Q: The target is a DUF695 domain-containing protein from Bacteroidota, possibly just one domain of it: MEELYVNREIRETLIDLAVENKTITFSRLNTGSDTGYNFQIPSDRDEFYEDLEAISLSEVKNGRPPLSSLVVYKGGSSSKPILEGFYDMCEELYDLSPETTKPNSKFLKSLQLKCHEYWKITDNFREFGPKNR

The starting design is an 89-residue minibinder: SLSAEQQAVLDSMTGEELKIFVDYVEEIIASEEDNNEELYKEFLAKLRAVMPPEKFERNFKIIEDLIIDAEMTQPDLSGLRALVEKYGQ

A model of the two together, with the target as the first chain:
Amino acid sequence: MEELYVNREIRETLIDLAVENKTITFSRLNTGSDTGYNFQIPSDRDEFYEDLEAISLSEVKNGRPPLSSLVVYKGGSSSKPILEGFYDMCEELYDLSPETTKPNSKFLKSLQLKCHEYWKITDNFREFGPKNR
Amino acid sequence: SLSAEQQAVLDSMTGEELKIFVDYVEEIIASEEDNNEELYKEFLAKLRAVMPPEKFERNFKIIEDLIIDAEMTQPDLSGLRALVEKYGQ
Repeated sequence: MEELYVNREIRETLIDLAVENKTITFSRLNTGSDTGYNFQIPSDRDEFYEDLEAISLSEVKNGRPPLSSLVVYKGGSSSKPILEGFYDMCEELYDLSPETTKPNSKFLKSLQLKCHEYWKITDNFREFGPKNR
Repeated sequence: SLSAEQQAVLDSMTGEELKIFVDYVEEIIASEEDNNEELYKEFLAKLRAVMPPEKFERNFKIIEDLIIDAEMTQPDLSGLRALVEKYGQ
């Protein structure tokens, strides 16, 4: 069984954005987290999406909101989900029906709001957030 | 690299359609903002005004995929811009 590992740089970047009431495009997140991924290489794009999914899976399993909800497209609708796989993950982890988790701008925005609310609480940031800041 | 289906959609565009597409993609690549829904709505309105409705509906998802891929890979658009200048009116 493959063990999930969480990219610390991406996770910490997303937490900082959650505190600031911000979202980020996936390209800027990749650069800002210093991953070394080159999106000209398709497997690097796949690995980046897998890293985001692993982060959100880890957060939700520990009772924290899915941080990948903060990652958005620069082009297109502000309500467009990153991947349909994100909604499938939420469906499984929250025991939701497919009708609730279908690509839905209200659902996506509610998860972003949960991220913003959770990480602004000082005790949450101190206990689970970036260390030695 | 583009899929055959993506390339076919680009190849099917008139000069006017291609200009609208390239203008939007260049703006998205250059933009410092995260998401600009007003710019996207403007793009869609311009495209709908010149693209036959059935062509728009058939190709919309592929056009959306092209935009996402361009945002992610930030390709050199000089070739497409040259075609716009040669055939765009």

Where do they meet?

A: The structures and outcomes here all come from computation, not from experiment. The site centers on the target's loop from V72 to K80. The binder reaches it with helix 2, the following loop, and helices 3 and 4. Binder E71 hydrogen-bonds to the backbone of target K74 and G75, while binder M72 rests against a neighboring patch made of target F26, F39, R45 and Y49.

Q: Going by the predictions, is N35Q+E37Q a candidate I'd regret ordering?

A: No, predicted binding improves, and it becomes the current lead. In the binder's loop, N35 hydrogen-bonds to the backbone of target Y73, K74 and G76, whereas the longer Q35 lies against target V72 and S78. In helix 3, Q37 trades glutamate's hydrogen bond to target S78 for bonds to the G76 and S78 backbone, and rests on S77 and S78. The added reach and packing may help, but neither mutation can be credited alone.

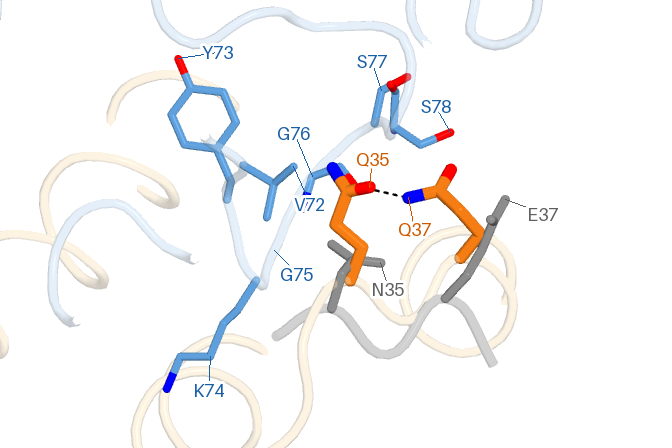
N35Q+E37Q beside the target's V72 to S78, with old side chains in gray, new ones in orange and target residues in blue. Throughout, dashed lines are the polar contacts of just the one model drawn; some don't hold up in repeat predictions, and the text doesn't count them.

Q: Does I28L+Q35N give better predicted affinity than the current lead has?

A: No, its predicted affinity is poorer. In helix 2, leucine makes the same contacts with target K74 and G75 as isoleucine. N35 gives up glutamine's packing on target V72 and S78 and bonds to K74 backbone to backbone. That lost packing is a plausible cause, though the leucine may contribute.

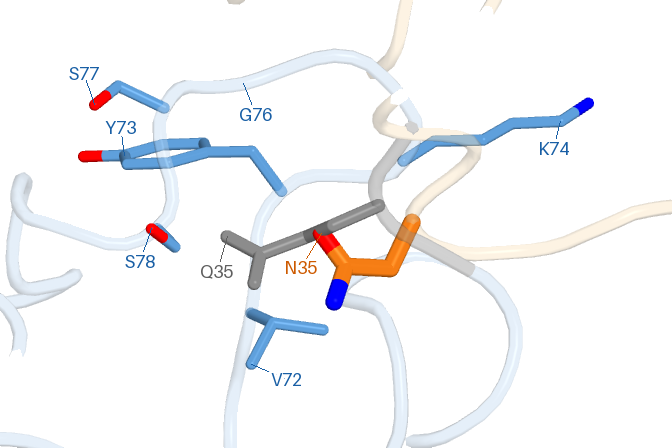
Q35N with target V72, Y73, K74 and G76 to S78.

Q: Where does Q74D land relative to the current lead?

A: Above it in predicted binding, so the lead now carries N35Q+E37Q+Q74D. Binder Q74, in the loop after helix 4, has no lasting target contact, and D74 only grazes target S27. The pose shifts, however: binder E33 gains a backbone hydrogen bond to target K74, and binder D34 and E64 settle against target I24 and G76, while a few other contacts go. The benefit may be indirect, or may reflect an added negative charge near a basic surface.

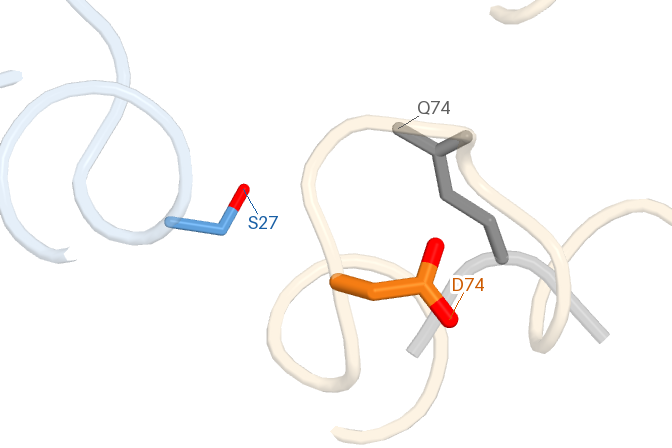
Q74D near target S27, with the old binder laid onto the new pose.

Q: Evaluate P75A: better binder, worse binder, or equivalent?

A: A worse binder, by prediction. The ring of this loop proline sits against target S27, R28 and T31, and alanine keeps no stable contact. The contacts that binder E33, D34 and E64 gained with Q74D also disappear. Proline probably supplies both a packing surface and a stiff backbone.

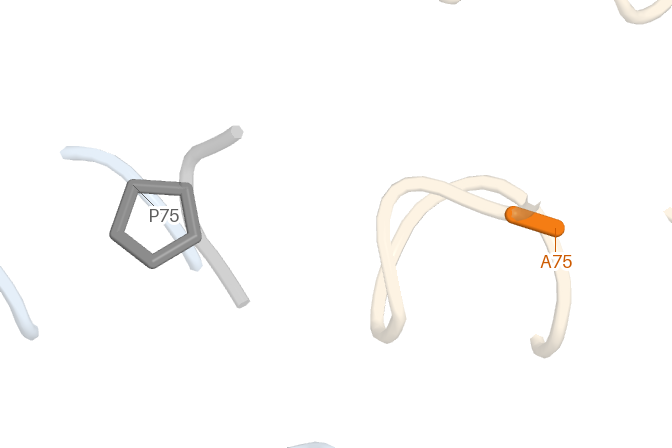
P75A, with the old binder laid onto the new pose and no target residue close enough to draw.

Q: Would I regret ordering S31N?

A: Probably, since modelled binding gets worse. Serine and asparagine at this binder loop position make the same backbone hydrogen bond to target K74, and binder E64 even gains contact with target S77. The contacts don't explain the decline.

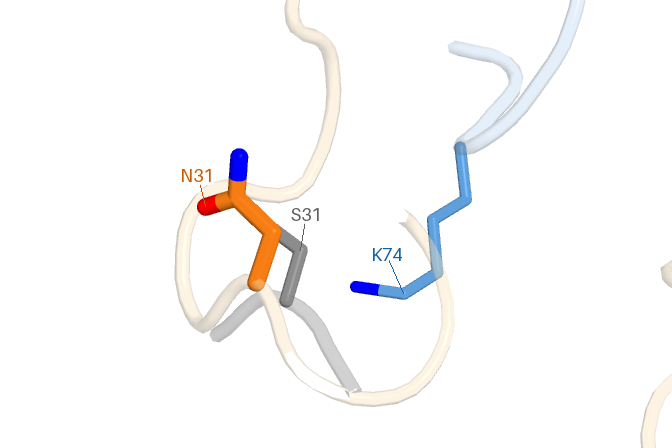
S31N next to target K74.

Q: Is Q35I expected to have better affinity than the current lead?

A: No, poorer affinity is expected. In the current lead, binder Q35 touches target V72 and hydrogen-bonds to the backbone of target Y73. Isoleucine keeps the V72 contact but has no polar group to offer. Together with the asparagine candidate, this suggests that the position benefits from both length and an amide tip.

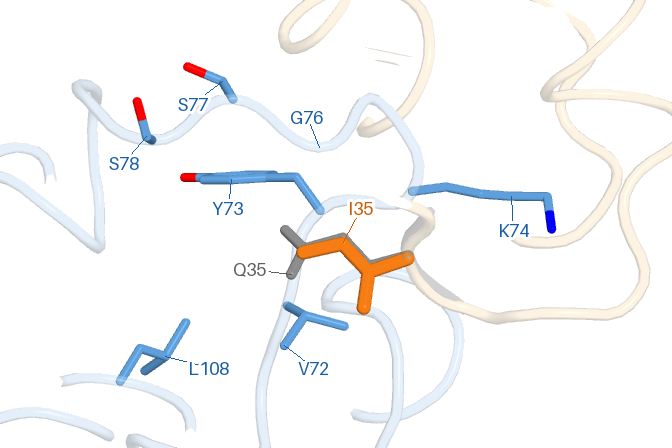
Q35I with target V72 to K74, G76 to S78 and L108.

Q: How does I28R+I67M compare with the current lead?

A: It falls far below in predicted binding. In the lead, the backbone of binder I28 hydrogen-bonds to target K74, and I67 in helix 4 rests on target G75. The candidate has no reliable docked arrangement, so its contacts can't be read. Arginine might repel target K74, or either longer side chain might crowd the target's loop, but the two effects can't be separated.

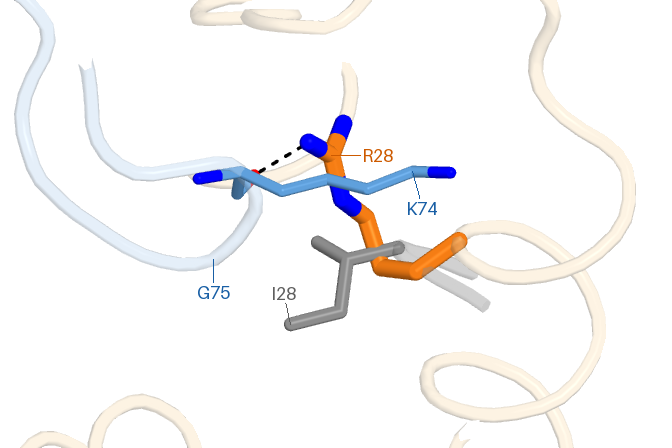
I28R near target K74 and G75.

Q: Is D34W better, worse or equivalent as a binder?

A: Worse, according to the prediction. D34, in the binder's loop, hydrogen-bonds to target T23 and the I24 backbone while lying against I24 and T25. Tryptophan spreads further, onto target R28 and K74, but loses those bonds, and binder E33 and E64 lose contacts too. A small polar anchor seems more useful here than a broad aromatic surface.

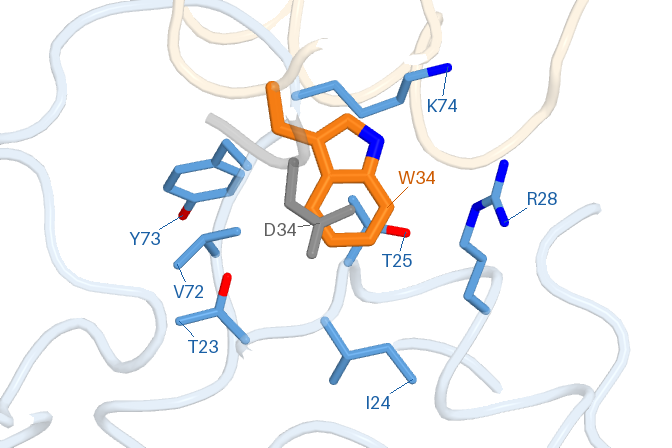
D34W with target T23 to T25, R28 and V72 to K74.

Q: Would ordering D69W be a mistake, binding-wise?

A: Probably, as predicted binding weakens. D69, in helix 4, forms a salt bridge and a backbone hydrogen bond with target R45. Tryptophan cannot supply the negative charge and finds no lasting contact in exchange. Losing that pairing likely matters, though contacts elsewhere shift as well.

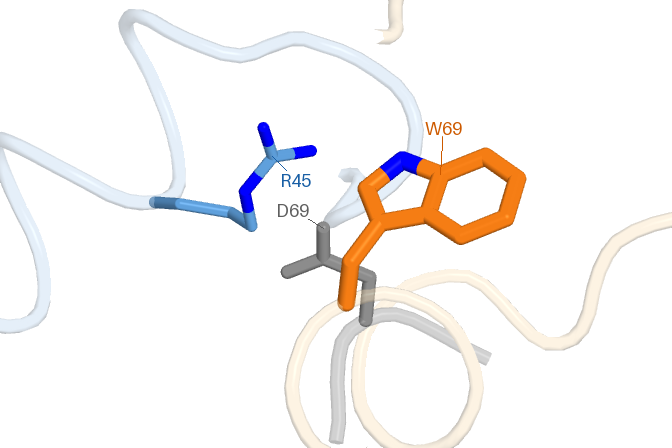
D69W beside target R45.

Q: Does E71R raise the computed affinity over the current lead's?

A: No, computed affinity is far poorer. E71, in helix 4, lies against target Y73 and K74 and hydrogen-bonds to the backbone of K74 and G75. With arginine, no trustworthy complex emerges. A carboxylate can accept hydrogen bonds from backbone NH groups, which arginine's side chain cannot, and the reversed charge may also be unwelcome beside target K74.

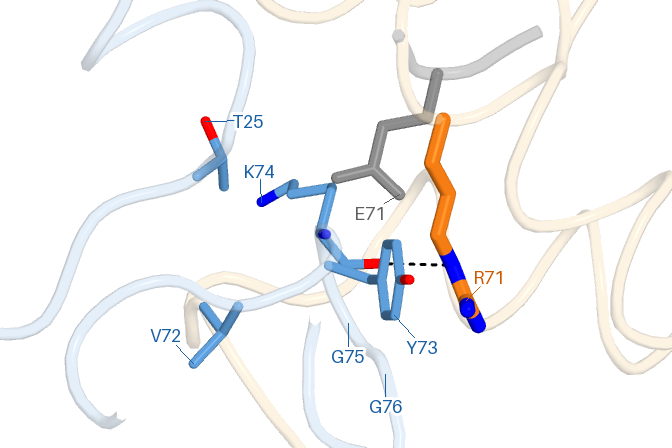
E71R with target T25 and V72 to G76.

Q: Where does D34F+E64N fall against the current lead?

A: Far below it in modelled binding. Like tryptophan, F34 covers more of the target but forfeits the hydrogen bonds to target T23 and I24. In helix 4, E64 rests on target G76 and K80 and bonds to the S77 backbone, whereas the shorter, neutral N64 only brushes G76. Binder Q35 and D69 also lose hydrogen bonds. Weakening both anchors at once may explain the size of the drop, though their shares are unknown.

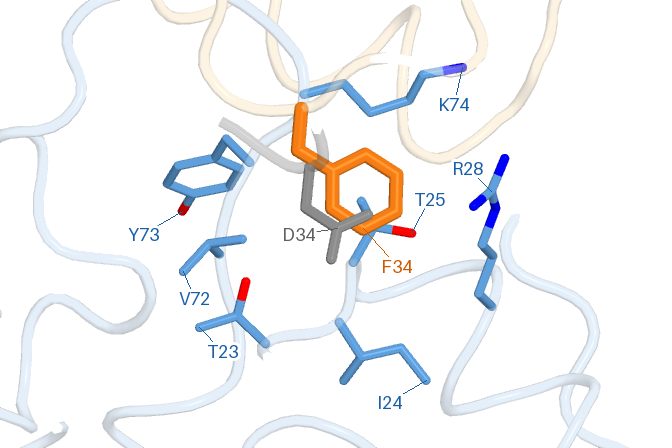
D34F with target T23 to T25, R28 and V72 to K74.

Q: What is the verdict on P75N: better, worse or equivalent?

A: It is predicted to be a much worse binder. Like alanine, asparagine fails to replace proline's packing on target S27, R28 and T31, and the same binder E33, D34 and E64 contacts vanish. That points again to the ring, although the contacts don't show why asparagine fares worse than alanine.

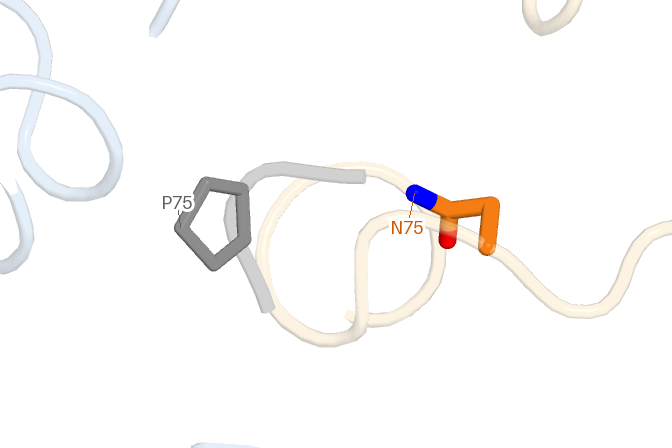
P75N, with the old binder laid onto the new pose and no target residue near enough to show.

Q: Is M72I something I'd regret ordering?

A: Very likely, because predicted binding gets much worse. M72, in helix 4, fits among target F26, F39, R45, Y49 and Y73. Isoleucine keeps F26, Y49 and Y73 but misses F39 and R45, and binder D34 loses its hold on target T23 and I24. Being hydrophobic is apparently not enough, and this patch seems to need methionine's flexible, unbranched reach.

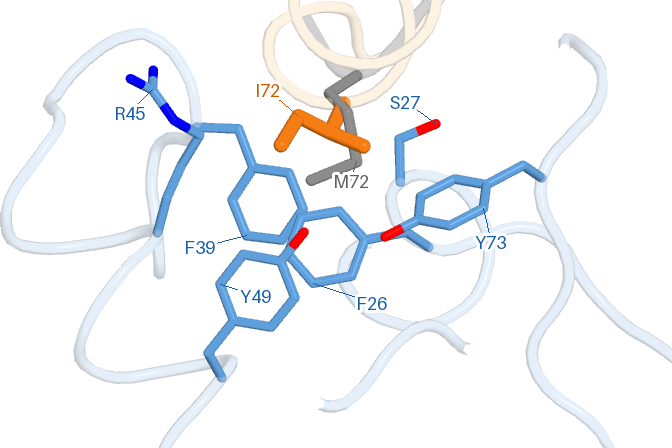
M72I among target F26, S27, F39, R45, Y49 and Y73.

Q: Would E71I beat the current lead on predicted affinity?

A: No, predicted affinity is far poorer. As with arginine, there is no dependable docked structure. Isoleucine adds no positive charge, so repulsion cannot explain both outcomes. The likelier common cause is losing glutamate's hydrogen bonds to the backbone of target K74 and G75.

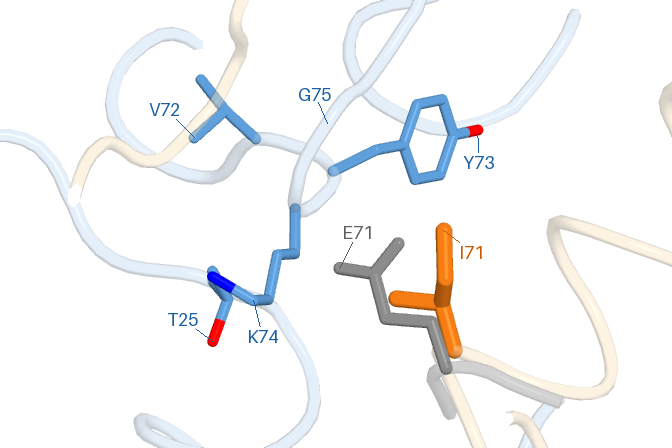
E71I with target T25 and V72 to G75.

Q: Where does M72Q+D74N land relative to the current lead?

A: Below it in predicted binding. Binder Q72 still touches target F26 and R45 and adds hydrogen bonds to R45 and Y49, but it loses F39 and Y73. Binder N74 drops aspartate's charge and its light contact with target S27. The new polar bonds may be a poor trade for packing among aromatic rings, but either mutation could be responsible.

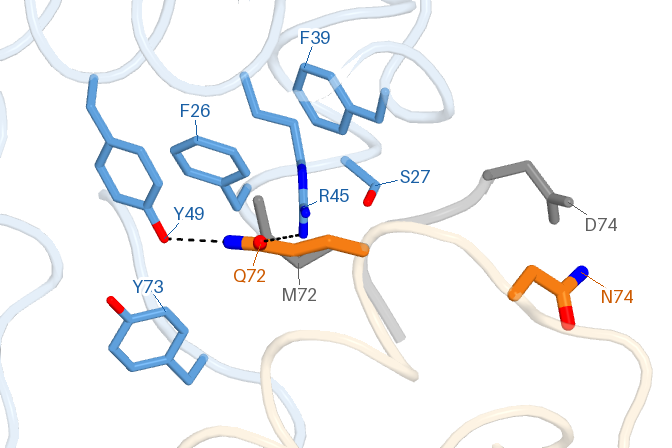
M72Q+D74N with target F26, S27, F39, R45, Y49 and Y73.

Q: Evaluate Q37E: better binder, worse binder, or equivalent?

A: A better binder, by prediction, and it becomes the current lead. Binder Q37 now merely rests on target S77, while the restored glutamate both touches and hydrogen-bonds to target S78. That bond plausibly outweighs the packing that binder D34 loses on target I24. The result also hints that N35Q drove the earlier joint gain, though the binder has changed since then.

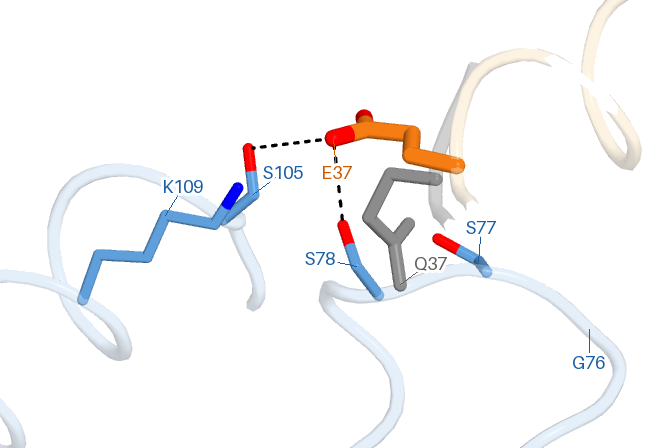
Q37E with target G76 to S78, S105 and K109.

Q: Which design comes out best overall?

A: The one carrying N35Q+Q74D, with position 37 back to glutamate. It is predicted to bind far better than the starting design, and its interface is modelled with confidence. Its sequence is: SLSAEQQAVLDSMTGEELKIFVDYVEEIIASEEDQNEELYKEFLAKLRAVMPPEKFERNFKIIEDLIIDAEMTDPDLSGLRALVEKYGQ

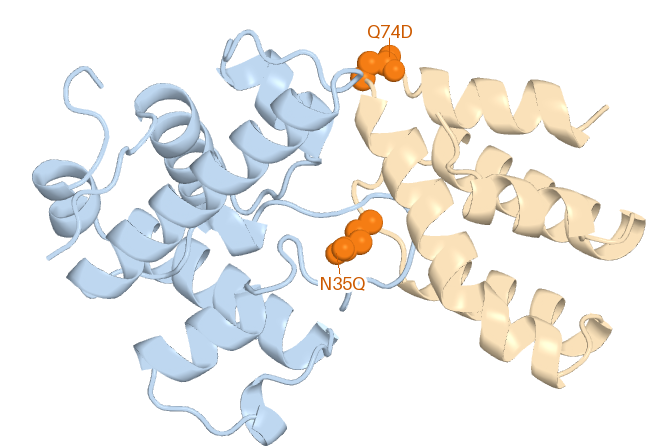
The whole final complex, with the target in pale blue, the binder in pale orange and side chains that differ from the start as orange spheres.

Q: What does this target want from a binder?

A: The predictions favor well-placed polar groups along the target's V72 to K80 loop. Binder E71 appears essential for gripping the backbone there, supported by glutamine at 35, glutamate at 37 and probably glutamate at 64. They also favor binder aspartates at 34, facing target T23, at 69, facing target R45, and at 74, near target S27.

For packing, they favor methionine at binder position 72 in the aromatic patch and proline at 75 against target S27, R28 and T31. They argue against replacing E71, putting large aromatics in place of D34 or D69, using isoleucine at 35 or 72, and enlarging S31 to asparagine. Binder I28 and I67 are best left alone, though they were only changed alongside other mutations.